# Shaping a minibinder against SpoOM

The target was the SpoOM protein from Staphylococcus, or possibly one domain of it. Its site consisted mostly of β-strands, with hydrophobic side chains lying among charged ones.

Target sequence: MGFDNVLTSLGINGMKVFIRLNQREYDLSDTISGCVHLKAGQSDQKVTHIVLTMIEKYPNDDETSDFSYLTHELDRFVIDEAFTIDVGEDKKIDFSFKPESLTFKSLKSHIYLHTHVYIGHGLDEEMEAVIPYRR

The 64-residue starting binder: GYRFRVYEYDIDDGEEVLMEYKLLNASSLEEAEEDAEEFLEFLREEADDGREVRIVDVEEEEEQ

Here is the predicted structure of the unmutated complex.
Amino acid sequence: MGFDNVLTSLGINGMKVFIRLNQREYDLSDTISGCVHLKAGQSDQKVTHIVLTMIEKYPNDDETSDFSYLTHELDRFVIDEAFTIDVGEDKKIDFSFKPESLTFKSLKSHIYLHTHVYIGHGLDEEMEAVIPYRR
Amino acid sequence: GYRFRVYEYDIDDGEEVLMEYKLLNASSLEEAEEDAEEFLEFLREEADDGREVRIVDVEEEEEQ
Repeated sequence: MGFDNVLTSLGINGMKVFIRLNQREYDLSDTISGCVHLKAGQSDQKVTHIVLTMIEKYPNDDETSDFSYLTHELDRFVIDEAFTIDVGEDKKIDFSFKPESLTFKSLKSHIYLHTHVYIGHGLDEEMEAVIPYRR
Repeated sequence: GYRFRVYEYDIDDGEEVLMEYKLLNASSLEEAEEDAEEFLEFLREEADDGREVRIVDVEEEEEQ
């Protein structure tokens, strides 16, 4: 009893989040589409919503900064769907959104789609996929 | 966190495409490898043409 509760509280054996993009190369005008795959953990969990955030990471040219890379939020899309995932259940949620007016800070920028699944009880789950923009 | 990379052959005339994913919640290399294997199974289910999907590596990401 206490052992299982401790593991659940730490997120061990919790829900798994996988994100897949539909394209393997992107132009700046392309729609971002794919799916979020949720795999149930050892207890029933409630998802309140999912936030997909486009994040740019690029080298920091400021040698006085403590940070080697800078992060910039490019866009954000909310999947405002609440549901329960029961033990042993998988759920797949398709998404599609078109970013507004993308411009990158650097020729060396790397673009990620950050997925954040908000869970009513327990630790939220997060995963990122690289969005492979064509040079 | 941890990252893993996957080769997929589904883009064109036999070239491999390298896709990269980050496992932000994994707490050990063993956990990250298990999660990457589960993700690989998901990717193979989504593949539509018998293309080969293979994990290249799973590594702890150095955060800078």

The binder's second strand paired with the target backbone at E128 and V130, while its helix lay across target F18 and R20. All structures and effects on binding described here were computed by a prediction model, not measured at the bench.

## The helix and the paired strand

The first step, F39V, shortened a helix residue that rested against target F18, I19 and M127. Predicted affinity fell. The binder could no longer be placed reliably, perhaps because valine was too short to reach that hydrophobic patch.

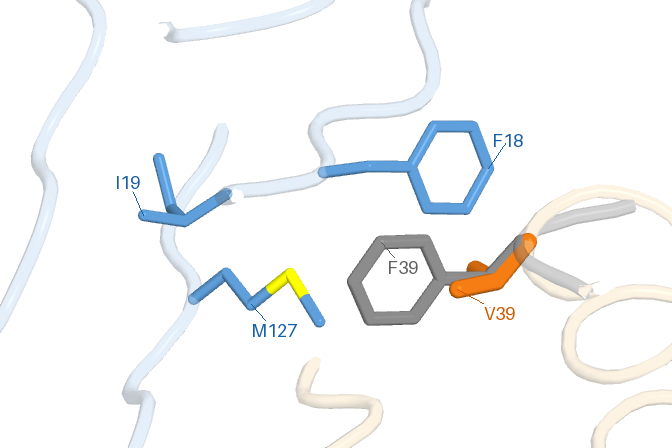
F39V beside target F18, I19 and M127, with the old side chain gray, the new one orange and target residues blue. Here and below, any dashes link polar atoms that lie close in one sampled model; a bond that most other predictions lack is treated as absent in the text.

Next came E20V and E31Q. Binder E20 paired with target V130 through the backbone, and E31 formed a salt bridge with target K16. Predicted binding was essentially unchanged, and neither mutation was kept. Valine preserved the pairing, while binder E38 picked up K16, possibly compensating for the lost bridge.

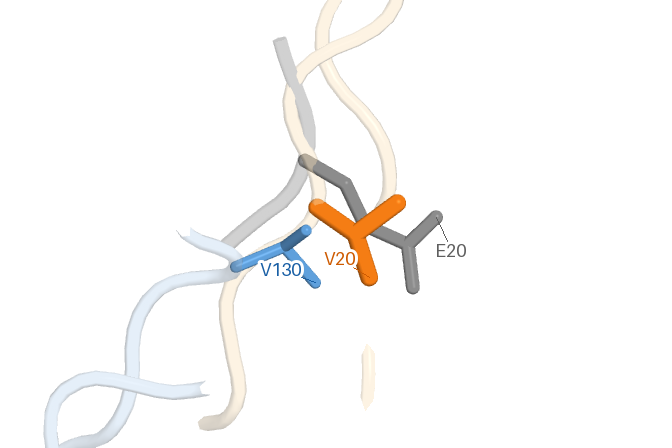
E20V next to target V130.

K22V altered a strand residue that lay against target Y112 and E128, close to target K57. It brought a large predicted gain and was carried forward. Valine retained the packing and the backbone hydrogen bond to E128, and binder R3 now leaned on Y112 and hydrogen-bonded to it. Relieving repulsion between the lysines probably helped, as may valine's preference for strands.

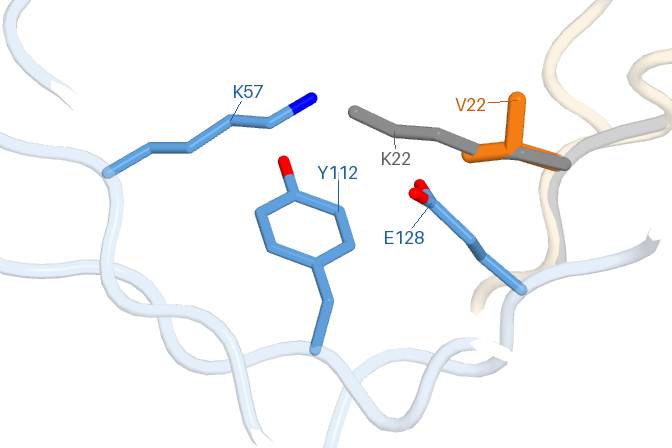
K22V among target K57, Y112 and E128.

E8G and L23E together replaced a salt bridge partner of target R24 and a leucine touching target M127. The modelled interaction became much weaker than for the best design so far, with no dependable binding position. A lost bridge, a floppier strand or a charge beside methionine could each have contributed.

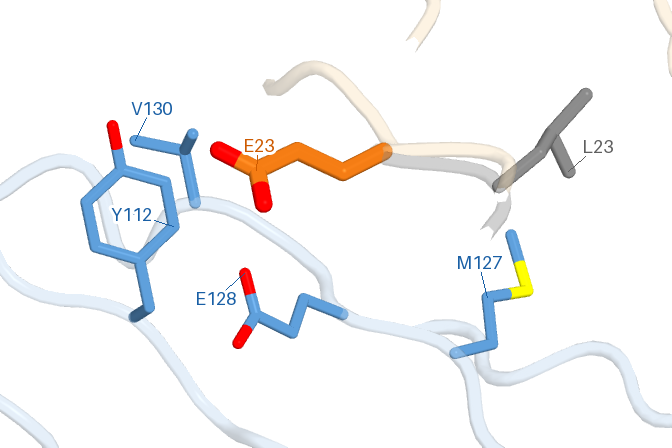
L23E, overlaid on the earlier pose, with target Y112, M127, E128 and V130.

E20K came with D35W, changing the residue paired with target V130 and an aspartate bridged to target K16. The pair was predicted to diminish binding sharply. No convincing complex emerged; losing an acid and adding bulk near K16 was a plausible cause, though neither mutation was tried alone.

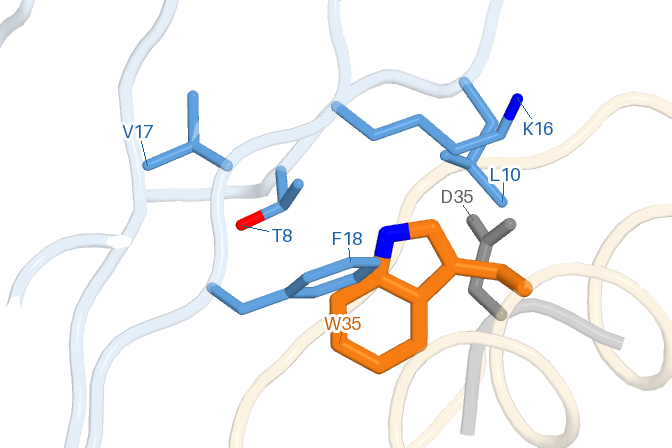
D35W near target T8, L10, K16, V17 and F18.

## Along the helix face

F39Q put a polar side chain where phenylalanine met target F18, I19 and M127. The result was a poorer predicted binder. Glutamine still touched F18 and M127 and hydrogen-bonded to the I19 backbone, and binder E45 gained a salt bridge to target K92. These additions apparently could not replace the ring.

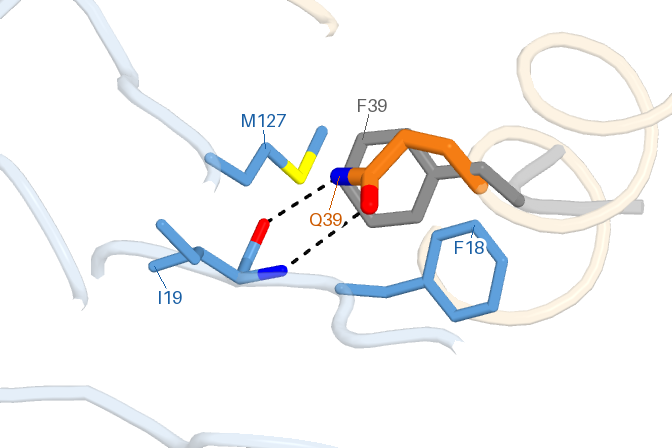
F39Q against target F18, I19 and M127.

D35L, on its own, removed the acid that paired with target K16. Predicted affinity dropped. Leucine lay against the lysine and binder E38 took over the bridge, while binder R3 lost its packing on target Y112. The charge seemed more useful at position 35.

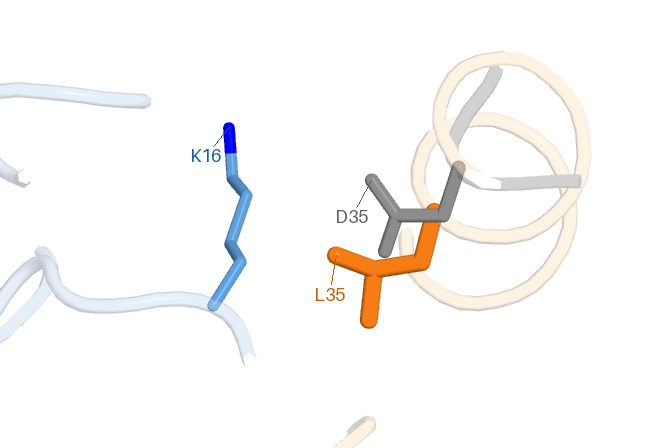
D35L beside target K16.

F39W enlarged the ring facing target F18, I19 and M127. The modelled interaction weakened. Like glutamine, tryptophan contacted F18 and M127 and bonded to the I19 backbone; binder R3 also stopped packing against target Y112. With smaller, polar and larger replacements all behind it, phenylalanine appeared to suit this patch in both size and chemistry.

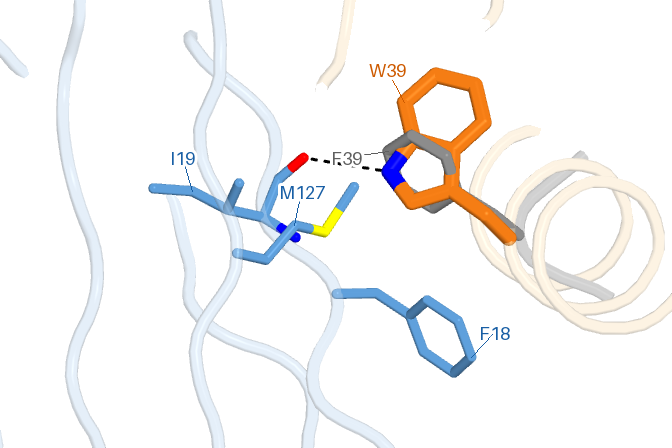
F39W facing target F18, I19 and M127.

## The sheet and the rim of the site

Y21K and N25K introduced lysines where tyrosine covered target M127 and A129 and asparagine hydrogen-bonded to target E125. A large predicted loss followed, and the binder's placement became uncertain. Charge on the hydrophobic patch seemed the likelier problem, but the two effects could not be separated.

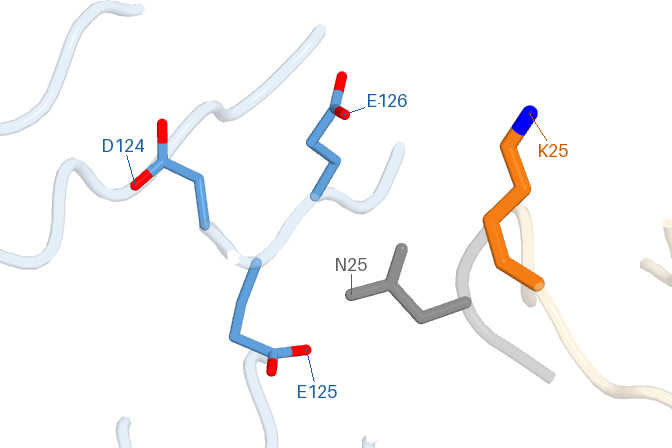
N25K, overlaid on the earlier pose, with target D124, E125 and E126.

In the step combining R3I and L23I, the arginine had engaged target Y112 and the leucine target M127. Predicted affinity fell. Neither isoleucine held a consistent contact, suggesting that hydrophobicity was no substitute for reach and shape, although either mutation could have been responsible.

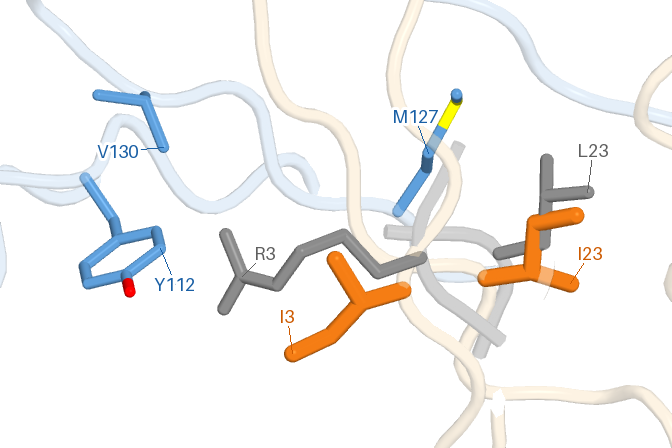
R3I and L23I with target Y112, M127 and V130.

E38D shortened a helix acid that, in the best design so far, touched target F18 and bridged to target K39. Predicted affinity held about level, so glutamate stayed. Aspartate kept the F18 contact and the bridge, which may explain the tolerance, though binder F42 slipped off F18.

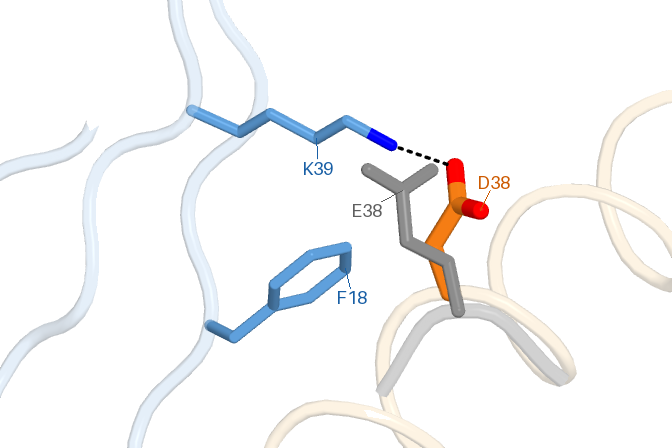
E38D beside target F18 and K39.

D57S and E62P changed acids in the third strand and the tail, neither in regular contact with the target. Together they were predicted to boost binding, and both joined K22V. The new residues made no lasting contacts either, and a few were lost elsewhere, including the bridge from binder E46 to target R20. The contacts did not explain this gain.

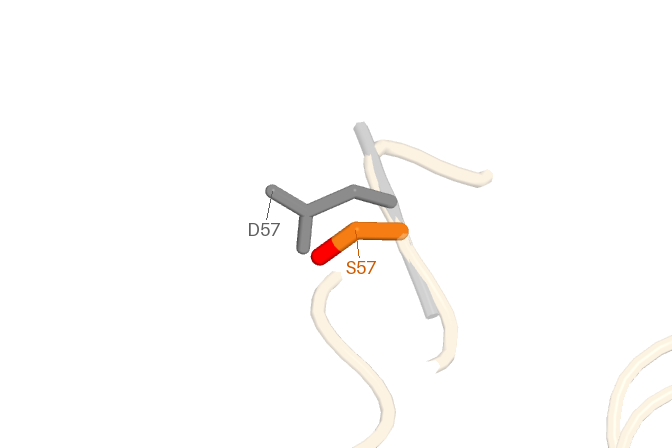
D57S, with no target residue near enough to draw.

## The second strand and nearby loops

V22F and F39H changed the valine against target Y112 and E128 and the phenylalanine on target F18 and M127. This made a far poorer predicted binder, with no trustworthy docking. Histidine may have shared the shortcomings of other replacements at position 39, and a ring at 22 may have crowded the paired strands.

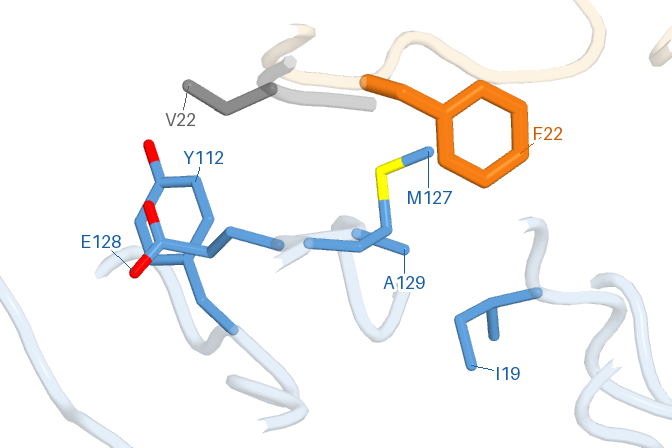
V22F among target I19, Y112, M127, E128 and A129.

Y21F took the hydroxyl off the ring covering target M127 and A129. Predicted affinity rose, and the mutation was kept. Phenylalanine held both contacts, and the bridge from binder E46 to target R20 returned. A fully nonpolar ring probably matched these hydrophobic neighbours better.

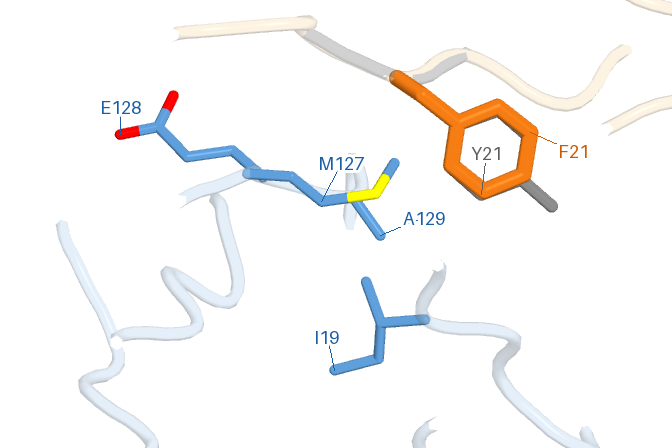
Y21F with target I19, M127, E128 and A129.

I11A trimmed a loop residue with no stable target contact, while M19R replaced a methionine lying against target R24. The modelled interaction got weaker. The new arginine hydrogen-bonded to the backbone of target L21, and R24 switched its salt bridge from binder E8 to D10. A positive charge near R24 may have been unwelcome, but I11A could also have mattered.

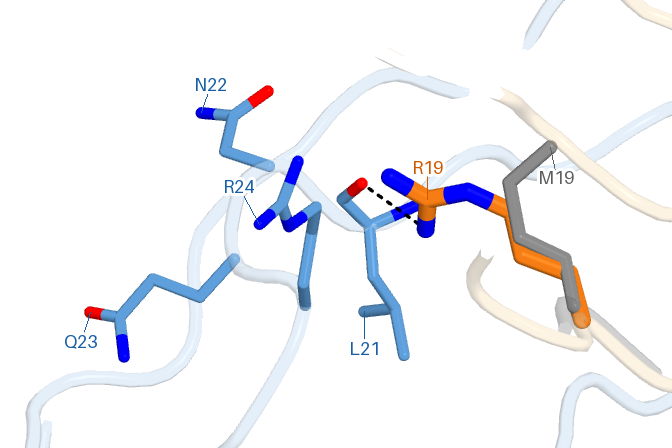
M19R near target L21, N22, Q23 and R24.

S27R lengthened a loop serine that had no persistent partner on the target. Predicted binding stayed about the same, and the mutation was left behind. Arginine only grazed target G11, presumably too lightly to matter.

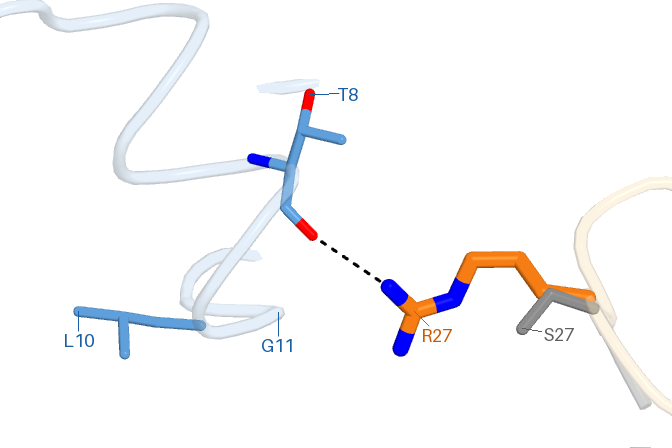
S27R near target T8, L10 and G11.

## The interface as a whole

The best design overall carried K22V, D57S, E62P and Y21F. It was a far better predicted binder than the start, with a confidently modelled interface.

Final sequence: GYRFRVYEYDIDDGEEVLMEFVLLNASSLEEAEEDAEEFLEFLREEADDGREVRIVSVEEEPEQ

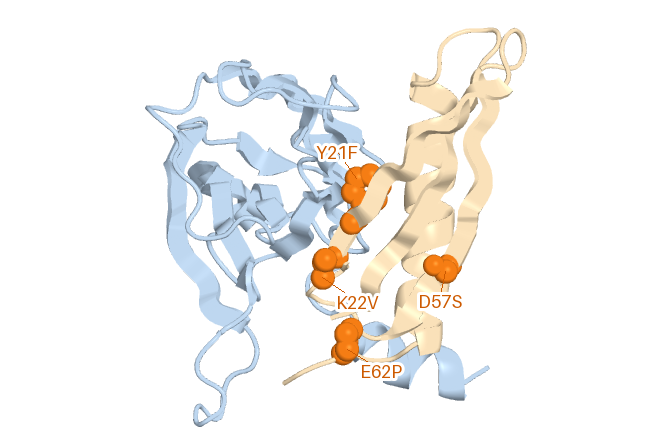
The final complex, with the target pale blue, the binder pale orange and the mutated side chains as orange spheres.

The predictions favored a binder strand paired with target E128 and V130, carrying phenylalanine at 21 over target M127 and A129, and a compact, uncharged valine at 22. Beside them, binder R3 reached target Y112. On the helix they favored phenylalanine at 39 against target F18 and M127, and an acid at 35 for target K16. Binder L24, F42, L43 and E46 also lined the interface but were never varied.

By the same predictions, the things to avoid were a lysine near target K57, a smaller, larger or polar residue at binder position 39, and leucine in place of binder D35. Less certainly, since the evidence came from paired mutations, they also argued against placing charges on target M127 or a positive side chain beside target R24.